# Designing a minibinder for ribosomal protein bS6

The target is bS6, a protein of the small ribosomal subunit, from Candidatus Shapirobacteria.

Target sequence, possibly a single domain: MKRNYELVVILNSEIKAEEQEETVSRIKKIISSVKGELISAKDWGKKEFTYPINKKPSGVYFLFEYEAEPQTVTLVKQRLQLEEKVVRYLLTVVERRPVKS

Starting binder, 70 residues: QIVELEDPEKGERVYVELEEDEDGAYGIYFSFYYKGKLIMSKPVTTKQFFELAQKNKLVKQAFEGTFSFQ

The predicted pose of the binder on its target:
Amino acid sequence: MKRNYELVVILNSEIKAEEQEETVSRIKKIISSVKGELISAKDWGKKEFTYPINKKPSGVYFLFEYEAEPQTVTLVKQRLQLEEKVVRYLLTVVERRPVKS
Amino acid sequence: QIVELEDPEKGERVYVELEEDEDGAYGIYFSFYYKGKLIMSKPVTTKQFFELAQKNKLVKQAFEGTFSFQ
């Protein structure tokens, strides 16, 4: 059963726009490679960090919303870790309602 | 994976908790405590978390601390 995911990616803010676009395109291809369905990709812009991350004062944030099978999560994470321009990422599942414990 | 938000005047304490599911994806929860007791735990989306982070410095610090290293 497919689930909805949110993937936030922080890119190095010092790369050129073309390299940023290429990295975003590769991330979209990672999603499609696991038969994920991309719902949206949003540029959240450059943000200053409260404390430096990887010695960088800022990064460019992107939100990808997509639908995929749960068992693909590990492969998506593994492929994202190979992306040199990605400083950090967070992959979350969208909860629809609380589940009884 | 706990980031603490606190209002010391009211004895309120809010934690941002991440729970990894069996597939390796995270759920994000805001857990509200009063005088050491859990009052409620509310799931939020990453989008909601980010929007709150734009309005509150402690939430921003929590948001920045939740990311996995590349």

The site spans the target's sheet, a helix and the loop around Thr50. All structures and binding changes here are computed, not measured. Each round makes swaps in the binder's running best and is compared with it.

## The binder's helices and tail

Problem: Binder Thr46 touches target Glu6 and Val8 and hydrogen-bonds to Thr92. Will Thr46 to Ala strengthen binding?

Solution: Yes, binding is predicted to strengthen, and this becomes the running best. Alanine keeps only the Glu6 contacts, including a backbone hydrogen bond. A smaller residue may let the helix sit more comfortably.

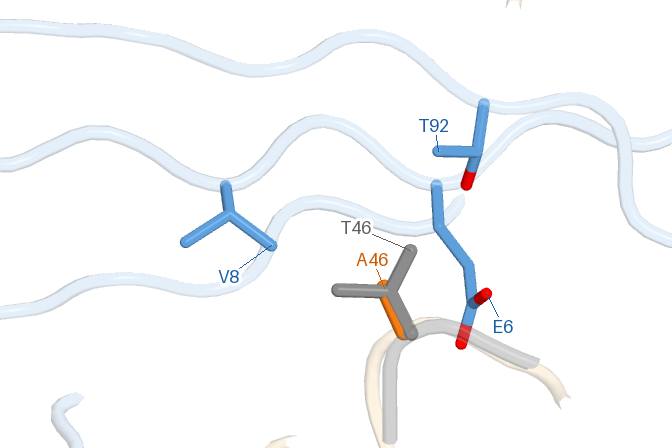
Thr46 to Ala beside target Glu6, Val8 and Thr92, with old side chains gray, new ones orange and target residues blue. Throughout, dashed lines are the polar contacts of just the one model drawn; a bond that most other predictions lack is treated as absent in the text.

Problem: How does binding shift with Ile39 to Ser, Ser68 to Asp and Gln70 to Thr? Only Gln70 reaches the target, grazing Arg88.

Solution: Predicted binding holds level, so the running best stays. Binder Thr70 hydrogen-bonds to target Tyr89's backbone and touches Leu90, without net benefit.

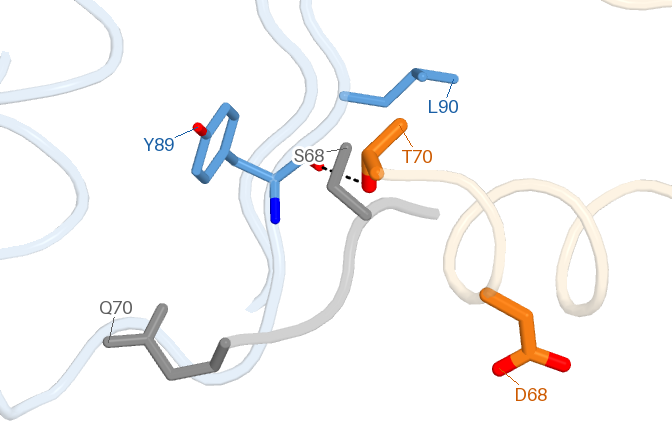
Gln70 to Thr and Ser68 to Asp, old binder overlaid on the new pose, with target Tyr89 and Leu90.

Problem: Should I expect a boost from Gly27 to Ala, Lys47 to Gln and Phe67 to Leu? Gly27 grazes target Arg96, Lys47 touches Glu6, Trp44 and Leu63 near Lys42, and Phe67 covers Val8, Ile10, Tyr61 and Arg88 through Leu90.

Solution: No, expect little change, and none is kept. Glutamine hydrogen-bonds to target Lys42, while leucine retains only Ile10 and Arg88. Relieved charge repulsion may offset lost packing.

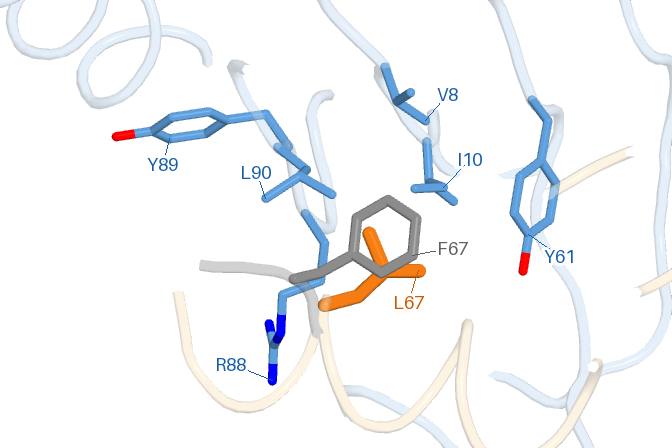
Phe67 to Leu with target Val8, Ile10, Tyr61 and Arg88 through Leu90.

Problem: Will Glu22 to Lys, Lys57 to Pro and Thr66 to Ala tighten binding? Only Thr66 meets the target, brushing Leu90.

Solution: Yes, the prediction improves, and all three carry forward. Binder Leu18 and Gln70 now rest on target Leu90, while Tyr26 leaves it. The swapped residues gain no contacts, so the effect may be indirect.

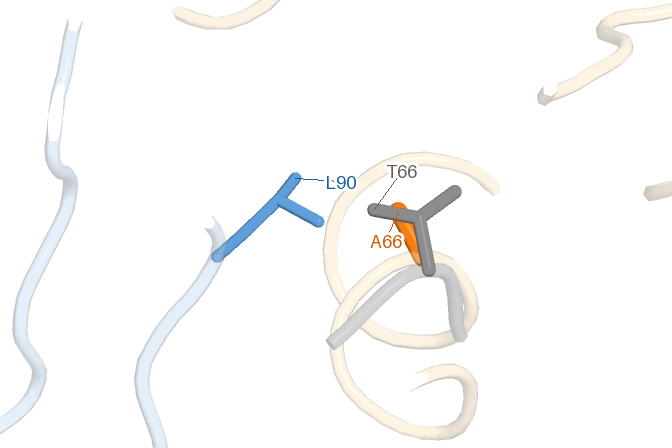
Thr66 to Ala beside target Leu90.

Problem: What happens with Ile28 to Asn, Lys47 to Tyr and Ala66 to Leu? The originals lie against target Thr92, against Glu6 and Trp44, and just beside Leu90, respectively.

Solution: Predicted binding falls sharply, and the swaps are dropped. Polar asparagine loses target Thr92, and tyrosine adds Leu63. Leucine reaches Leu90 as binder Leu18 and Gln70 lose it, suggesting crowding.

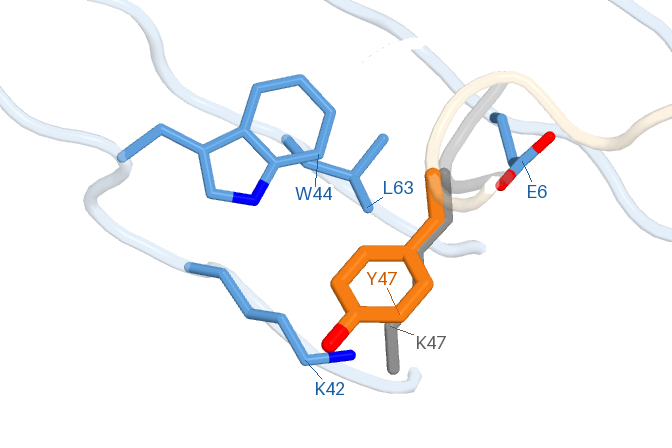
Lys47 to Tyr with target Glu6, Lys42, Trp44 and Leu63.

Problem: Should I expect Phe67 to Gly to help? The ring covers the target patch around Val8, Ile10 and Leu90.

Solution: No, expect a decline, so Phe67 stays. Glycine merely grazes target Arg88 and Tyr89, probably leaving the greasy patch uncovered and loosening the helix.

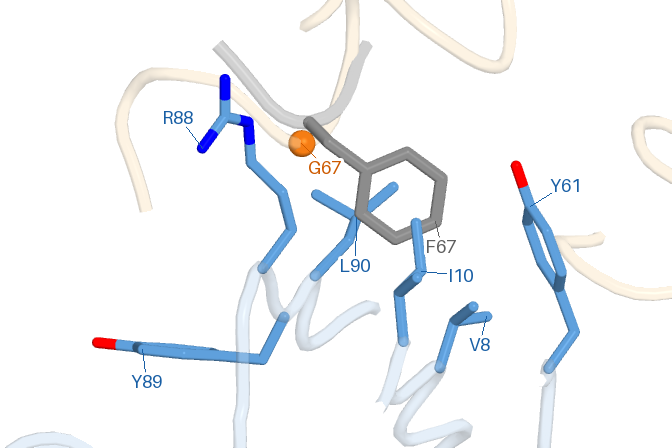
Phe67 to Gly with target Val8, Ile10, Tyr61 and Arg88 through Leu90.

## The strand pairing and neighboring helices

Problem: Will Ala25 to Glu, Gln54 to Tyr and Ala66 to Val strengthen binding? Ala25 nestles against target Tyr5 and Val73, while the others brush target Lys47 and Leu90.

Solution: No, modelled binding is much weaker, and none is kept. Glutamate forms a salt bridge with target Arg3, but binder Tyr26 loses its backbone pairing with Leu91, and Glu20 its bridge to Lys77. The longer side chain may displace the strand.

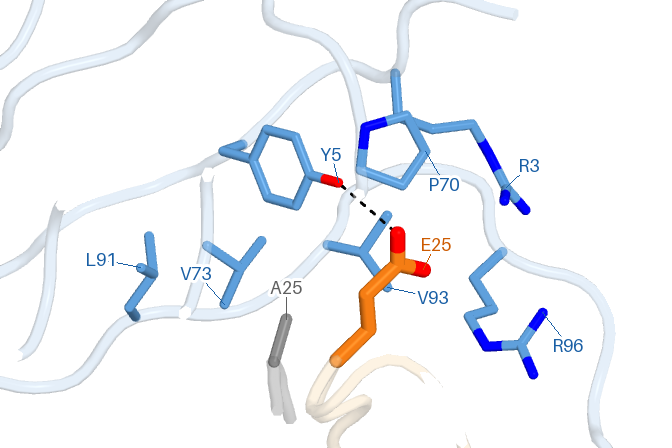
Ala25 to Glu with target residues including Arg3, Tyr5, Val73 and Leu91.

Problem: How does binding shift with Ala46 to Ile? Alanine touches only target Glu6.

Solution: It shifts downward in the prediction, so alanine stays. Isoleucine adds target Val8, Trp44, Leu90 and Thr92, but binder Lys47 loses its backbone bond to Glu6. Despite the extra contacts, bulk may wedge the helix away.

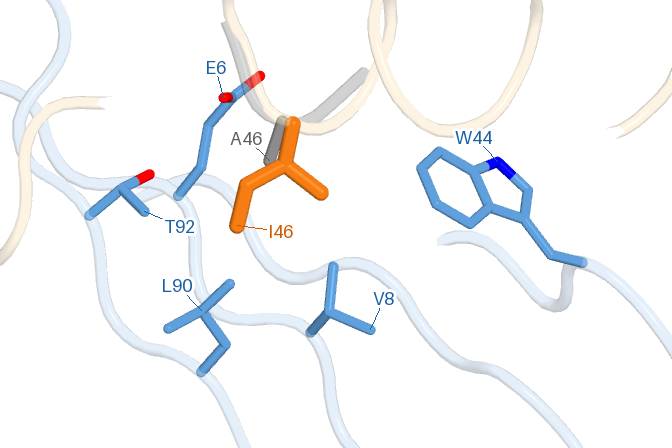
Ala46 to Ile with target Glu6, Val8, Trp44, Leu90 and Thr92.

Problem: Should I expect a boost from Ala25 to Ile, Tyr26 to Leu and Tyr29 to Pro? Ala25 touches target Tyr5 and Val73, Tyr26 pairs backbones with Leu91 and Val93, and Tyr29 has no steady partner.

Solution: No, expect a steep decline, leaving the running best unchanged. Binder Ile25 takes over the backbone pairing, suggesting the strand slips out of register. Proline may also distort it.

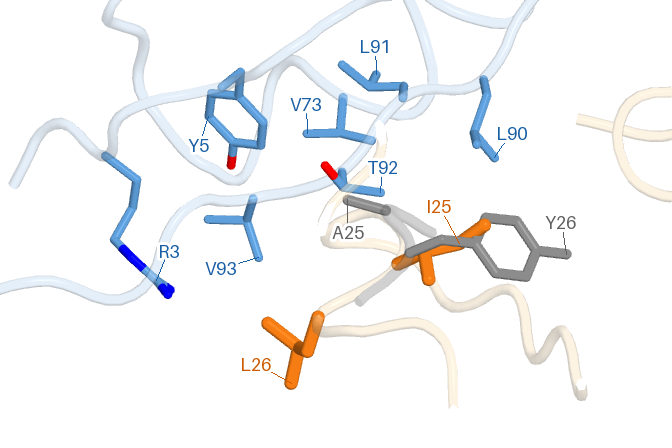
Ala25 to Ile and Tyr26 to Leu with target residues including Tyr5, Leu91 and Val93.

Problem: Will Asp23 to Tyr, Ala25 to Ile and Ala46 to Pro tighten binding? The originals touch target Pro70 and Val73, Tyr5 and Val73, and Glu6, respectively.

Solution: No, predicted binding is far weaker, and all are discarded. Isoleucine again pairs with target Leu91 and Val93, hinting at the same slip. Proline, lacking an amide hydrogen, loses the backbone bond to Glu6.

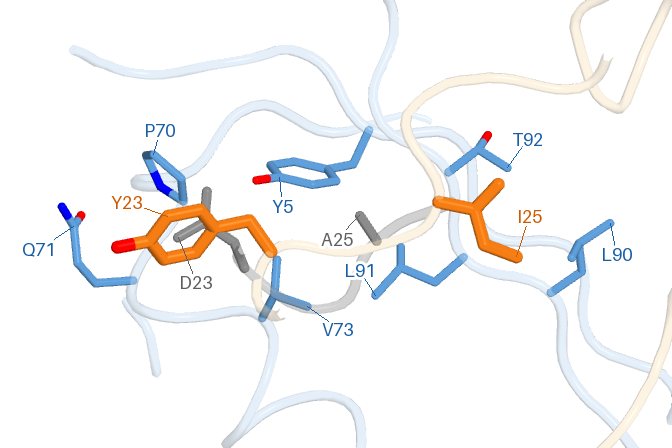
Ala25 to Ile and Asp23 to Tyr with target residues including Tyr5, Pro70, Gln71 and Leu91.

Problem: How does binding respond to Glu4 to Asp, Tyr26 to Phe and Gln48 to Glu? Only Tyr26 has steady contacts, pairing with target Leu91 and Val93.

Solution: Predicted binding rises sharply, giving a new running best. Phenylalanine keeps the pairing and leans on target Leu90. A ring without a hydroxyl may suit that greasy neighbor, though no swap is tested alone.

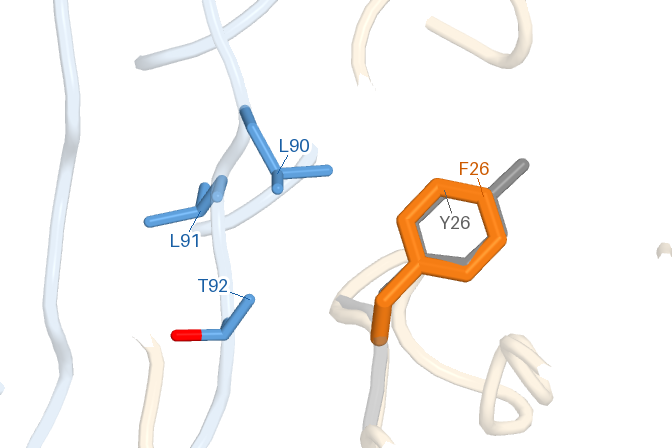
Tyr26 to Phe with target Leu90, Leu91 and Thr92.

## The target's loop and sheet

Problem: Should I expect Glu64 to Asp to help? Glu64 lies on target Phe49 and Thr50, hydrogen-bonding to Thr50's backbone and side chain.

Solution: No, expect a large decline, so Glu64 stays. Aspartate keeps the backbone bond and adds one to target Tyr61, but loses the packing and Thr50's side chain. With charge unchanged, reach is the likely cause.

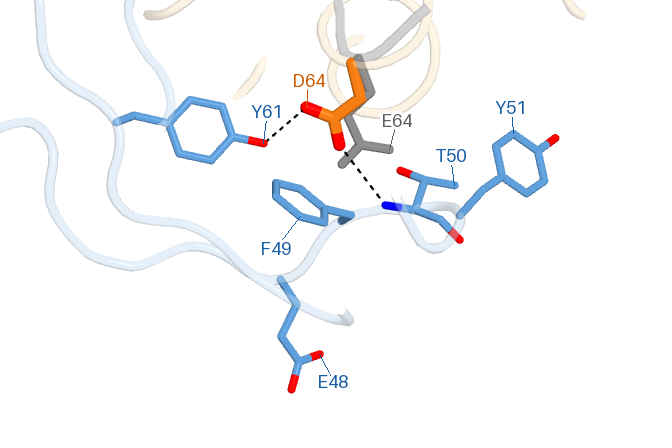
Glu64 to Asp with target Glu48 through Tyr51 and Tyr61.

Problem: Will Ala46 to Pro, Lys47 to Arg and Phe63 to Asn strengthen binding? They replace contacts with target Glu6, with Trp44 and Leu63, and with Tyr61, respectively.

Solution: No, computed binding is much weaker, and none is kept. Arginine bridges to target Glu65 but remains near positive Lys42. Proline loses the Glu6 bond and asparagine leaves Tyr61, and either could contribute.

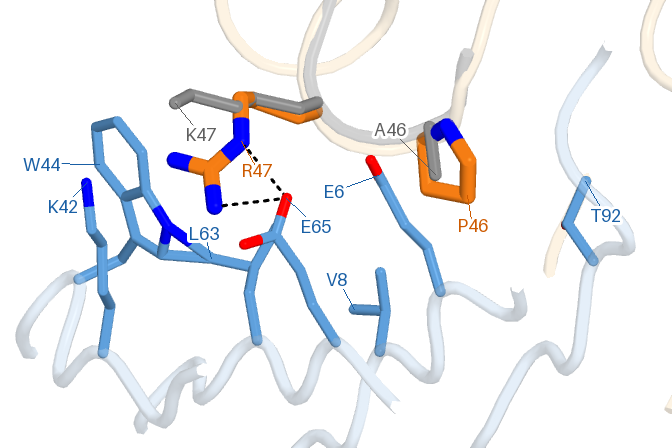
Lys47 to Arg and Ala46 to Pro with target residues including Glu6, Lys42 and Glu65.

Problem: Does binding shift with Pro43 to Lys? The proline has no steady target contact.

Solution: Not appreciably in the prediction, so proline stays. Lysine forms a salt bridge with target Glu95, which may be too exposed to water to add much.

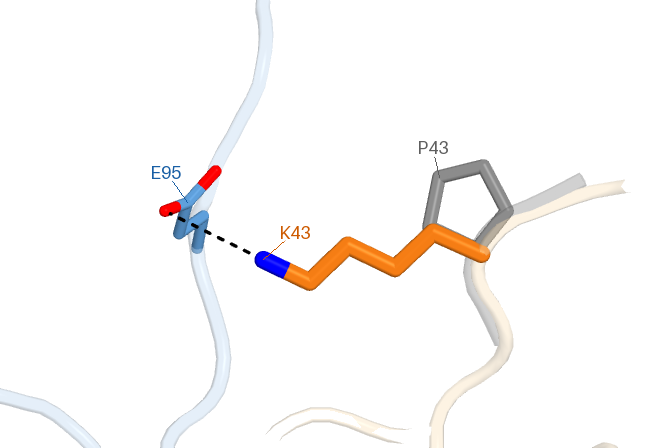
Pro43 to Lys with target Glu95.

Problem: Should I expect a boost from Phe26 to Ala, Ala46 to Arg and Lys47 to Arg? Phe26 meets target Leu90, Leu91 and Val93, Ala46 meets Glu6, and Lys47 meets Trp44 and Leu63.

Solution: No, expect a severe decline, and all are dropped. The binder cannot be placed reliably, so contacts offer no explanation.

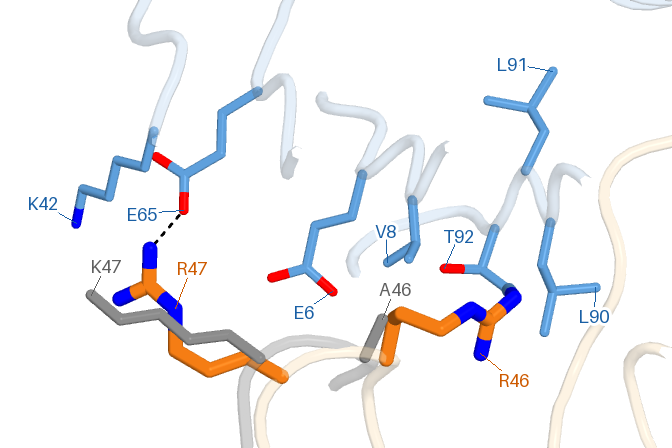
Ala46 to Arg and Lys47 to Arg with target residues including Glu6, Lys42 and Glu65.

Problem: Will Phe50 to Val, Gln61 to Leu and Glu64 to Arg tighten binding? Phe50 rests on target Trp44 and Lys47, and the others on Thr50, with Glu64 also touching Phe49.

Solution: No, modelled binding is far weaker, and the running best stands. The binder shifts, and arginine lies against target Tyr51. Losing the Thr50 hydrogen bonds probably contributes.

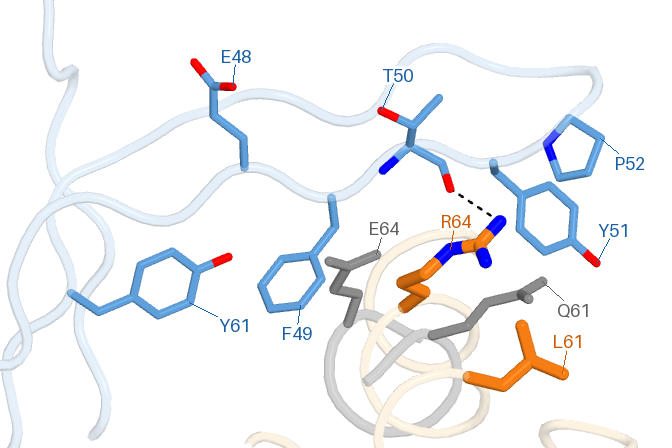
Glu64 to Arg and Gln61 to Leu with target Glu48 through Pro52 and Tyr61.

Problem: What happens with Ala25 to Leu, Phe63 to Met and Gln70 to Asn? Ala25 touches target Tyr5, Val73 and Val93, Phe63 touches Tyr61, and Gln70 touches Tyr89 and Leu90.

Solution: Predicted binding drops steeply, and none carries forward. Methionine retains target Tyr61, but leucine moves to Thr92 and binder Phe26 loses Leu90 and Leu91. Bulk at 25 again seems to disturb the strand.

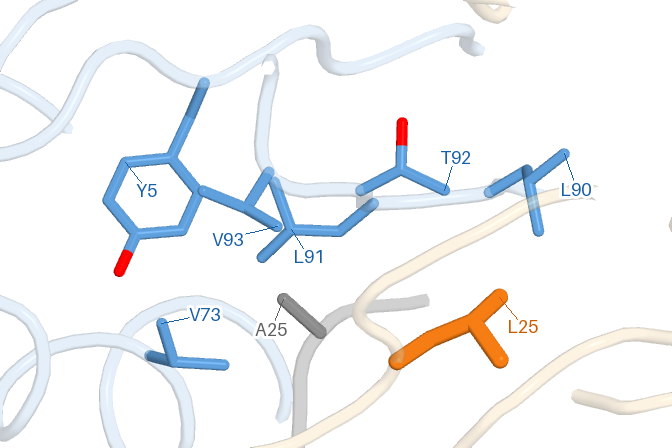
Ala25 to Leu with target Tyr5, Val73 and Leu90 through Val93.

Problem: Should I expect Thr45 to Ser, Gln61 to Lys and Phe67 to Gln to help? Thr45 grazes target Glu6 and Val94, Gln61 touches Thr50, and Phe67 covers the Val8 patch.

Solution: No, expect a large decline, so all are discarded. Lysine moves to target Tyr51, and glutamine keeps only Ile10 and Arg88. Leucine at 67 kept those too in a neutral round, so polarity or the accompanying swaps may matter.

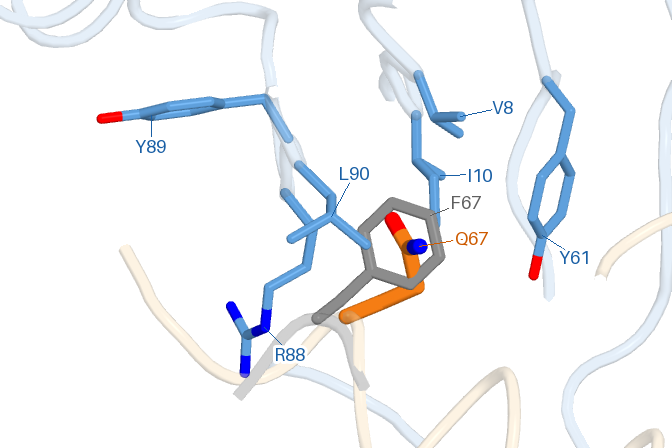
Phe67 to Gln with target Val8, Ile10, Tyr61 and Arg88 through Leu90.

Problem: Will Ala46 to Arg, Gln61 to His and Phe67 to Tyr strengthen binding? The originals meet target Glu6, Thr50 and the Val8 patch, respectively.

Solution: No, predicted binding is much weaker, and none is kept. No dependable arrangement emerges, as in the other round with arginine at 46, which suggests crowding there without proving it.

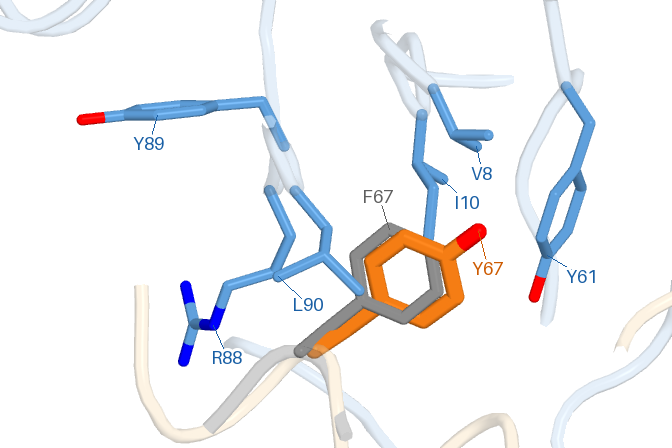
Phe67 to Tyr with target Val8, Ile10, Tyr61 and Arg88 through Leu90.

## The whole interface

The overall best carries Glu4 to Asp, Glu22 to Lys, Tyr26 to Phe, Thr46 to Ala, Gln48 to Glu, Lys57 to Pro and Thr66 to Ala. Its interface is confidently modelled, and its predicted binding far exceeds the start's.

Final binder: QIVDLEDPEKGERVYVELEEDKDGAFGIYFSFYYKGKLIMSKPVTAKEFFELAQKNPLVKQAFEGAFSFQ

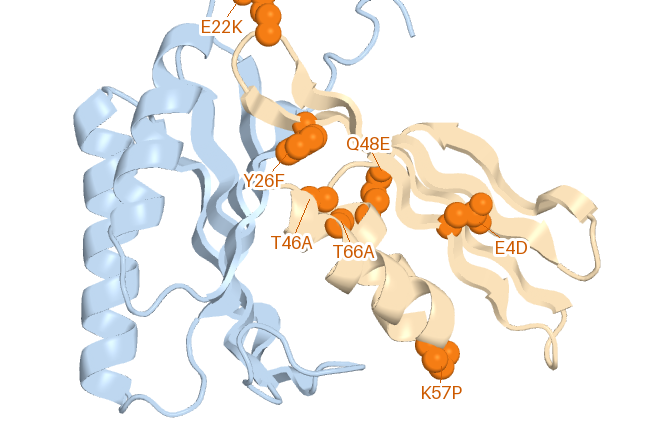
The final complex, target pale blue and binder pale orange, with changed side chains as orange spheres.

The predictions favor a binder strand paired with target Leu91 and Val93, with alanine at 25 and phenylalanine at 26 against Leu90, although both preferences come from combined swaps. Single swaps give firmer support to a small alanine at 46 beside target Glu6, a glutamate at 64 long enough to grip Thr50, and a large hydrophobic residue at 67 over Val8 and Ile10.

They disfavor bulk at binder position 46, and probably at 25 and 66, along with shortening Glu64 or stripping the side chain from 67. Extra contacts and salt bridges bring no predicted gain when the strand pairing or the backbone bonds to target Glu6 give way.